# Nanobody designs against a DUF1320 domain-containing protein

The target is a DUF1320 domain-containing protein: MTYATLPMLVKRFGEQTLIQLTDRADPPAGEIDGSIVDQELGNTDAVINGYVGNRYRLPLNPLPDMVADLALSIAIYKLHVFAPDQKIKDDYERALKTLKDISDGVAKLDAAGVEPASSGANGVRFIDRERPLTPENLHGFI

The starting nanobody, numbered sequentially along its chain: QVQLVESGGGLVQAEGSLRLSCLVSGDIFKYLSVGWYRQAPGKQREFVARITKDGGIEYADSVRGRFTISKDNSKKTLYLQMGSLQPEDTAVYYCRLGATGSYWGQGTQVTVSS

In silico complex, binder last:
Amino acid sequence: MTYATLPMLVKRFGEQTLIQLTDRADPPAGEIDGSIVDQELGNTDAVINGYVGNRYRLPLNPLPDMVADLALSIAIYKLHVFAPDQKIKDDYERALKTLKDISDGVAKLDAAGVEPASSGANGVRFIDRERPLTPENLHGFI
Amino acid sequence: QVQLVESGGGLVQAEGSLRLSCLVSGDIFKYLSVGWYRQAPGKQREFVARITKDGGIEYADSVRGRFTISKDNSKKTLYLQMGSLQPEDTAVYYCRLGATGSYWGQGTQVTVSS
Repeated sequence: MTYATLPMLVKRFGEQTLIQLTDRADPPAGEIDGSIVDQELGNTDAVINGYVGNRYRLPLNPLPDMVADLALSIAIYKLHVFAPDQKIKDDYERALKTLKDISDGVAKLDAAGVEPASSGANGVRFIDRERPLTPENLHGFI
Repeated sequence: QVQLVESGGGLVQAEGSLRLSCLVSGDIFKYLSVGWYRQAPGKQREFVARITKDGGIEYADSVRGRFTISKDNSKKTLYLQMGSLQPEDTAVYYCRLGATGSYWGQGTQVTVSS
């Protein structure tokens, strides 16, 4: 349901990092707090949807791989209750810039099957074959 | 989303045995501790047994030696083998994923008749 998942976070950032960021029990539980992760993954989706919703129908389906990557960069940043290292901060800022470029129409989520909020190019190919006839010519130079 | 589905509850005579199962949907089963809690009518939900993510096993004193917890990561299933059951074991048994967290099953009723 969320754009990124706990297994994806673990694979990218490591289980121990996620324990450090989320285990707030006293005494420590020594494991990831799934409710904190789920809350931040939901918050991350809301951020992404706030940027892309003016140009794309929500929820995004199918989910482009780049959106999951943006979600991972945003979610790990938001899980920090202290200053993160520079790479996490830089990746977060880059993710927000990418989302702003998508919101402004400078970049596209034109991965296969994602439906724009207005008419778009990628879904049109199947529709075009039913309405206009466009021969597909693939002639290589020999 | 993660879902936990308990099964195997029912009516059993005192000194009987019962095996509970909890199927966990989703890919997070191996990262978190898993356990059983129970709630008798009019009582607070209480801890029964837990397997930590590292494989450590803990039991409540009231069930130690009578209950055995196990799991199968490939089947994403948690088990509770309950032996020497007594009427005081009558409760709704809940599966839990995580030591502190939001993942609970809906419960399965266990009733032990005298």

All structures and effects on binding here come from computational prediction, not measurement.

## CDR1 and the target's I32

L32F on the binder sends predicted binding sharply up from the starting design. The original leucine, in CDR1, rests against the target's loop residue I32. Phenylalanine keeps that contact and also reaches the target's L6 and G34, both in helices. Its broad, flat ring probably covers more of this nonpolar surface than leucine can. This design becomes the incumbent, the best so far and the basis for the next swap.

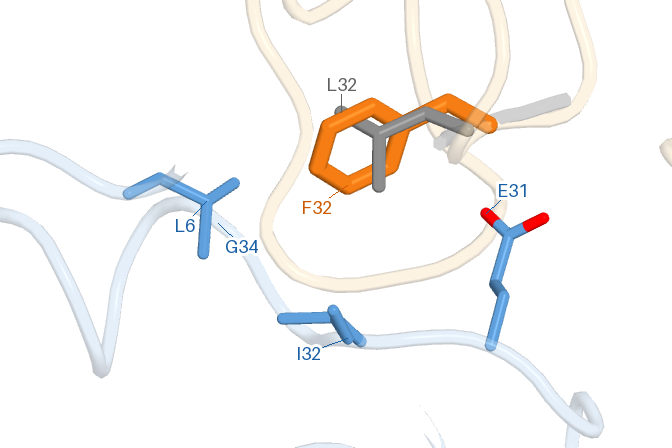
L32F beside the target's L6, E31, I32 and G34, with the old side chain in gray, the new one in orange and target residues in blue. The close-ups each come from a single predicted structure, whose polar contacts are dashed; some don't hold up in repeat predictions, and the text doesn't count them.

F32N leaves the nanobody a much weaker binder in the prediction. Where phenylalanine lies against the target's L6, I32 and G34, the asparagine variant has no reliable placement on the target. A small polar amide is likely a poor substitute for a ring among hydrocarbon side chains. The incumbent keeps F32.

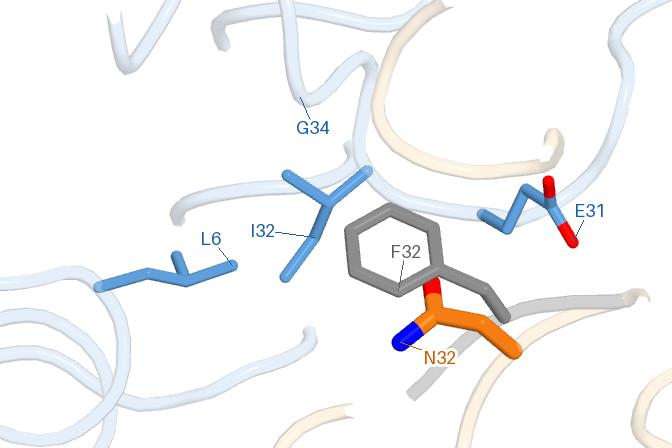
F32N laid onto the earlier design's pose, with the target's L6, E31, I32 and G34.

## Contacts across the binding loops

For I28L/K53V/Y103I, the model predicts severely impaired binding. In the incumbent, I28 in CDR1 touches the target's L6 and P7, while K53 in CDR2 forms a salt bridge with its E15 and leans on its E31. Y103 in CDR3 hydrogen-bonds to the target's D38 and the backbone of G34. Valine and isoleucine side chains cannot supply those polar bonds, and leucine changes the shape at position 28. No dependable pose emerges, and the loss cannot be assigned to any one swap. All three are dropped.

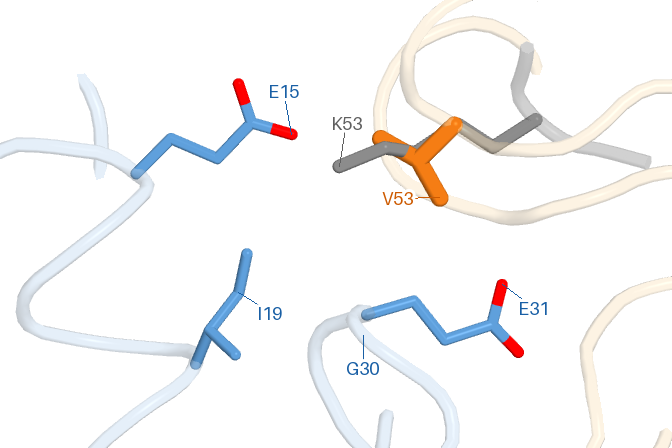
K53V with the target's E15, I19, G30 and E31.

One would expect the Y103Q variant to bind more weakly than the incumbent. The binder's tyrosine both lies against the target's G34 and D38 and hydrogen-bonds to them. Glutamine can also donate hydrogen bonds, but here it only rests against the target's S35. Polarity alone seems insufficient without the reach or geometry to engage D38. Y103 stays.

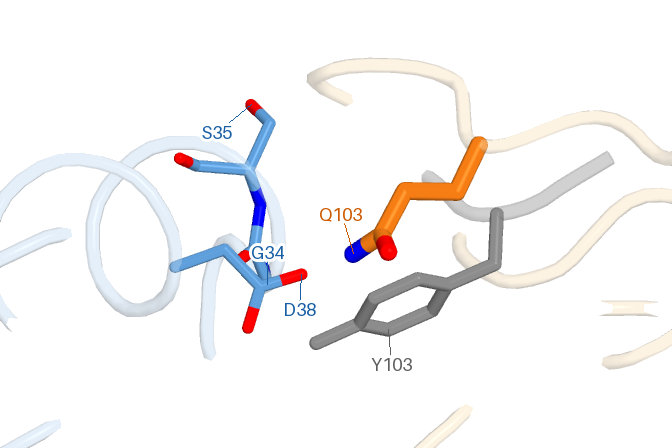
Y103Q with the target's G34, S35 and D38.

With G98N, predicted engagement of the target falls far below the incumbent's. This CDR3 glycine only grazes the target's E31, and the asparagine variant cannot be placed with confidence. So light a contact does not explain the loss. There may be no room for a side chain, or the loop may need a backbone shape that glycine adopts easily. G98 is kept.

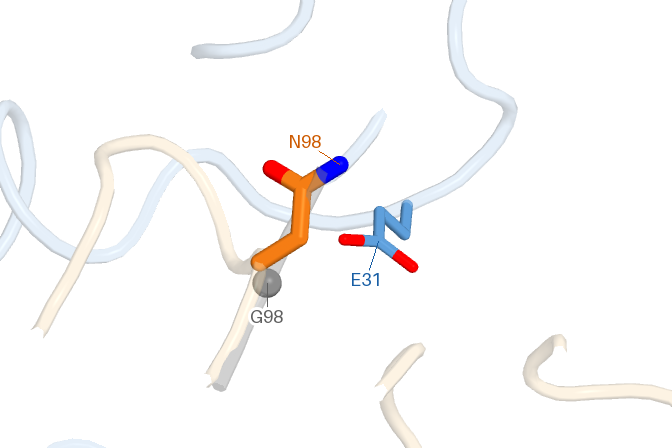
G98N laid onto the earlier design's pose, with the target's E31.

Following F32W, the target is predicted to be bound far worse than by the incumbent. The phenylalanine's fit against the target's L6, I32 and G34 gives way to an uncertain pose. Tryptophan is aromatic too, but its double ring may be too bulky. Taken together, leucine, asparagine, phenylalanine and tryptophan suggest a site that favors a nonpolar side chain of a particular size. F32 remains.

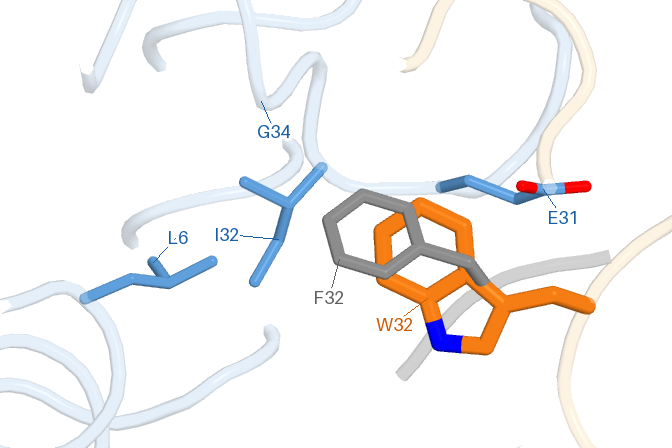
F32W with the target's L6, E31, I32 and G34.

## The start of CDR1 and the neighboring loops

G26W on the binder raises predicted binding above the incumbent's. Glycine at this CDR1 position has no steady contact with the target, whereas tryptophan lies against its helical L6 and P7. The binder's I28 also gains the target's V10, although F32 loses touch with G34. An indole ring suits leucine and proline surfaces, and the added nonpolar contact plausibly outweighs that loss. The new incumbent carries G26W/L32F.

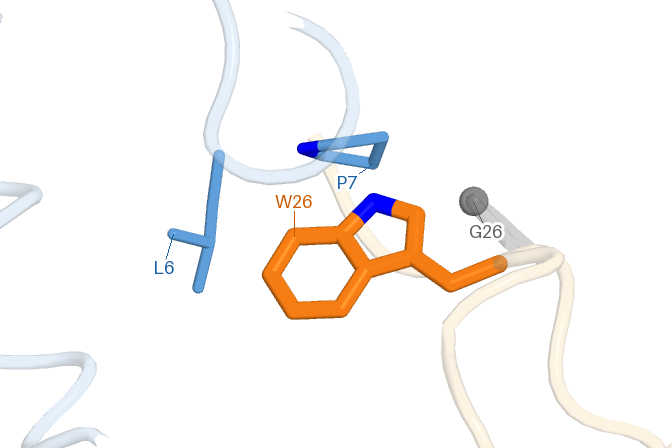
G26W with the target's L6 and P7, the old binder laid onto the new pose.

F32W/K53Q/G98K leaves a binder that is predicted to be much weaker. In the incumbent, F32 contacts the target's L6 and I32, and G98 brushes its E31. The binder's K53 pairs with the target's E15 and hydrogen-bonds to the backbone of G30. Glutamine removes the charge needed for that salt bridge, while lysine adds a long chain at position 98. The variant finds no trustworthy pose. F32W was already very costly alone, so this design says little about the other two swaps. None is kept.

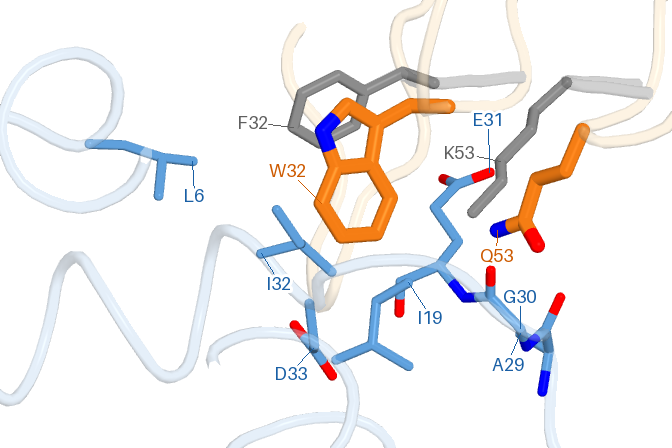
F32W and K53Q laid onto the earlier design's pose, with the target's L6, I19 and A29 through D33.

The prediction for W26L/T100P/G101E is heavily impaired binding. Before the swaps, the binder's W26 covers the target's L6 and P7, T100 hydrogen-bonds to its D33, and G101 skims D33, G34 and S35. Afterward, the model cannot settle on a pose. Leucine offers less surface, proline lacks threonine's hydroxyl and constrains the backbone, and glutamate brings negative charge near an aspartate. Any of these could contribute, and the incumbent stands.

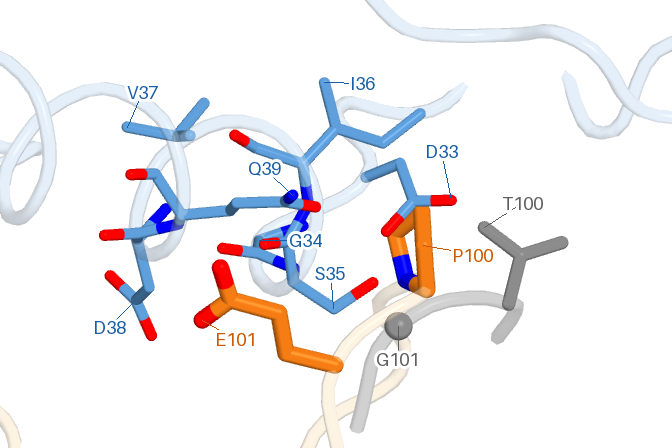
T100P and G101E laid onto the earlier design's pose, with the target's D33 through Q39.

The W26P variant is expected to bind much more weakly than the incumbent. Proline only brushes the target's P7 and no longer reaches L6. The effect spreads: the binder's I28 loses the target's V10, and T100 loses its hydrogen bond to D33. This suggests that tryptophan helps seat the whole nanobody, a job that proline's small ring does not take over. W26 is retained.

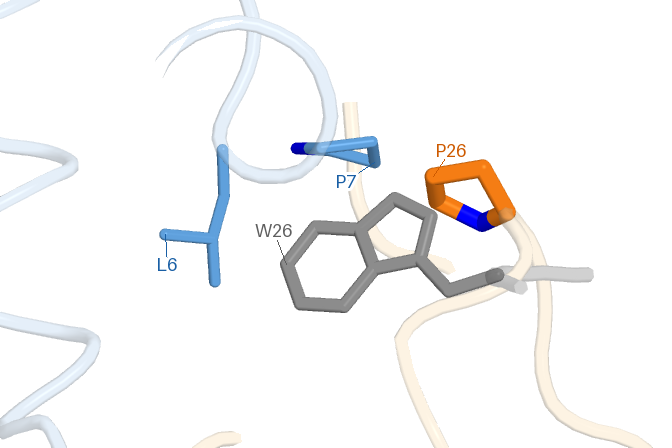
W26P with the target's L6 and P7.

With G101K, modelled engagement is greatly reduced relative to the incumbent. The CDR3 glycine sits lightly against the target's D33, G34 and S35. Lysine might seem a natural partner for D33, but it forms no salt bridge and rests against S35 instead. The pose shifts, and the binder's T100 loses its hydrogen bond to D33. The loop probably passes too close to the target to accommodate a long side chain here, so G101 stays.

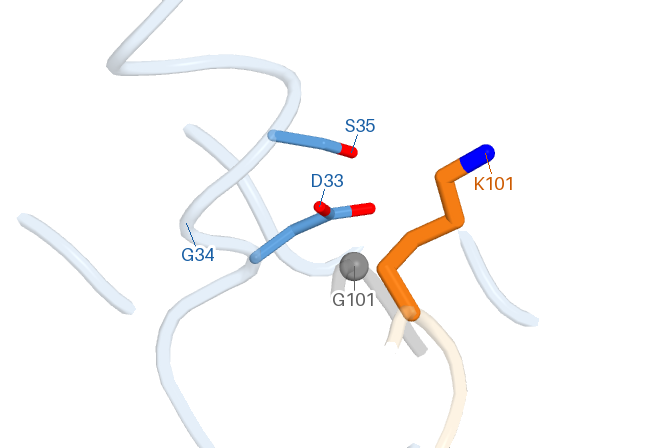
G101K with the target's D33, G34 and S35.

After W26F, the model has the target bound far worse than by the incumbent. Phenylalanine contacts the target's M1 in place of L6 and P7. As with proline, the binder's I28 loses the target's V10 and T100 loses its bond to D33. Aromatic character alone appears not to be enough, and this patch may need the larger face of tryptophan. The incumbent keeps W26.

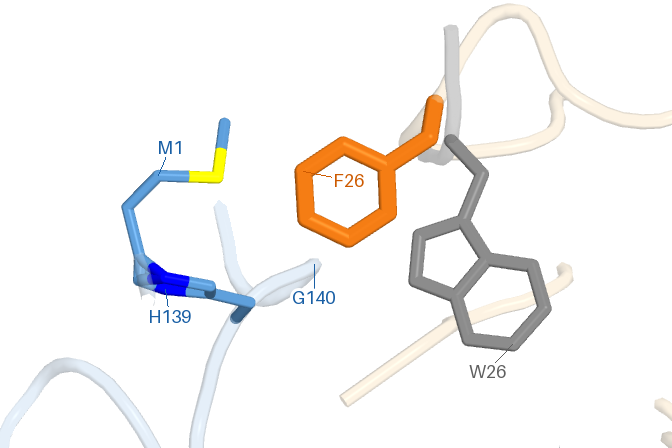
W26F with the target's M1, H139 and G140, the old binder laid onto the new pose.

## CDR2 and the end of CDR3

E58T/S102Y/Y103R on the binder moves predicted binding up from the incumbent. S102 has no steady contact in the incumbent, but tyrosine there lies along the target's G34, S35 and D38 and hydrogen-bonds to D38. It thus takes over much of the role of Y103, while the new R103 forms a salt bridge with the same aspartate. The binder's T100 gives up its hydrogen bond to the target's D33.

Position 58, in CDR2, makes no steady contact as either glutamate or threonine. A hydroxyl and a positive charge converging on D38 offer a plausible reason for the gain, but no swap is tested alone. All three join G26W/L32F in the new incumbent.

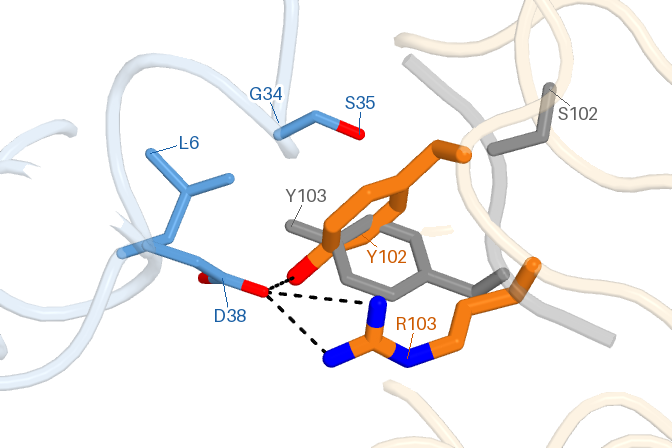
Y103R and S102Y with the target's L6, G34, S35 and D38.

T52S/D54G/T100S leaves the nanobody a weaker predicted binder. The CDR2 positions 52 and 54 have no steady target contact before or after. The binder's T100, by now only grazing the target's D33, loses even that as serine. Each swap trims a side chain and could loosen its loop, but the contacts explain little. The swaps are discarded.

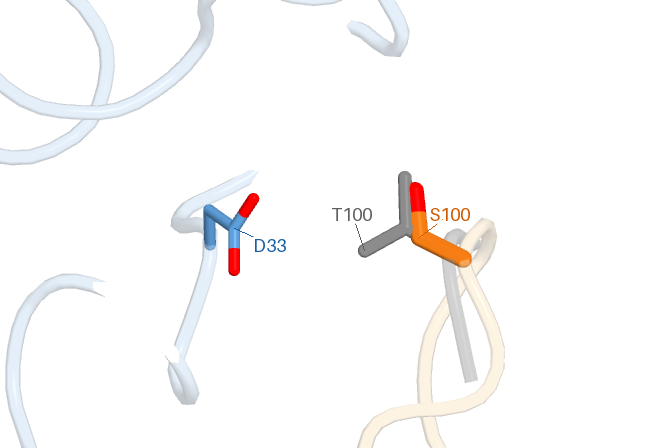
T100S with the target's D33.

For T52S alone, the model gives impaired binding relative to the incumbent. Neither threonine nor serine holds a contact with the target, so the interface offers no direct explanation. Threonine's extra methyl group may help shape CDR2 and position the neighboring K53. This swap could also account for some or all of the previous design's loss. T52 stays.

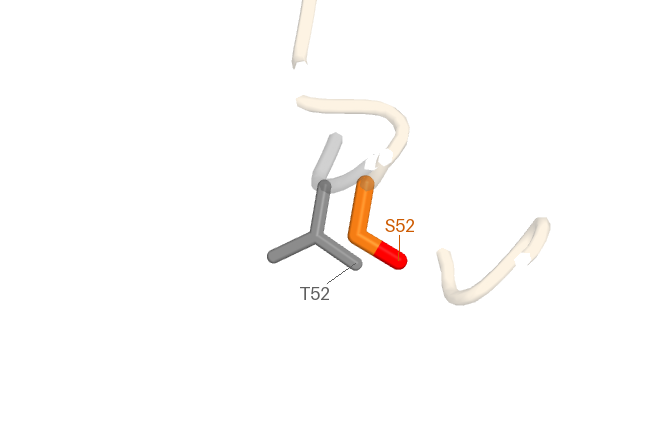
T52S, with no target residue close enough to be drawn.

## What the target wants

The best design carries G26W/L32F/E58T/S102Y/Y103R. It has a confidently modelled interface and is predicted to bind far better than the start.

Its sequence is: QVQLVESGGGLVQAEGSLRLSCLVSWDIFKYFSVGWYRQAPGKQREFVARITKDGGITYADSVRGRFTISKDNSKKTLYLQMGSLQPEDTAVYYCRLGATGYRWGQGTQVTVSS

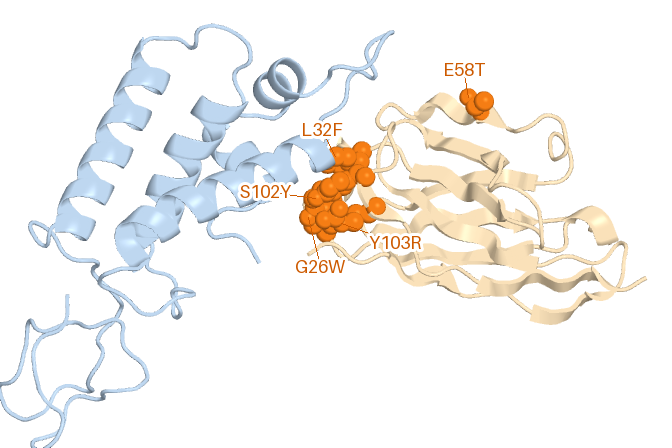
The whole final complex, with the target in pale blue, the binder in pale orange and side chains that differ from the start as orange spheres.

The predictions favor a largely nonpolar CDR1 with closely matched shapes. The binder's W26 and I28 cover the target's L6 and P7, with I28 also reaching V10. The binder's Y31 lies against the target's V10 and E15, and its F32 against the target's E31 and I32. The preferred rings are not interchangeable: tryptophan is favored at position 26 and phenylalanine at 32.

For the target's acidic residues, the predictions favor hydrogen-bond donors and well-placed positive charges. The binder's K53 pairs with the target's E15, and its Y102 and R103 share D38. The binder's S33 and A99 hold the target's E31 through hydrogen bonds that involve backbone atoms, though neither position is varied here.

The predictions also favor keeping the binder's glycines at 98 and 101 and its threonine at 52, despite their minimal contact with the target. They argue against proline or phenylalanine at 26, asparagine or tryptophan at 32, and glutamine in place of tyrosine at 103. Positive charge should not be added simply because an acid is near: it appears to suit this target only where the side chain has room and can reach its partner.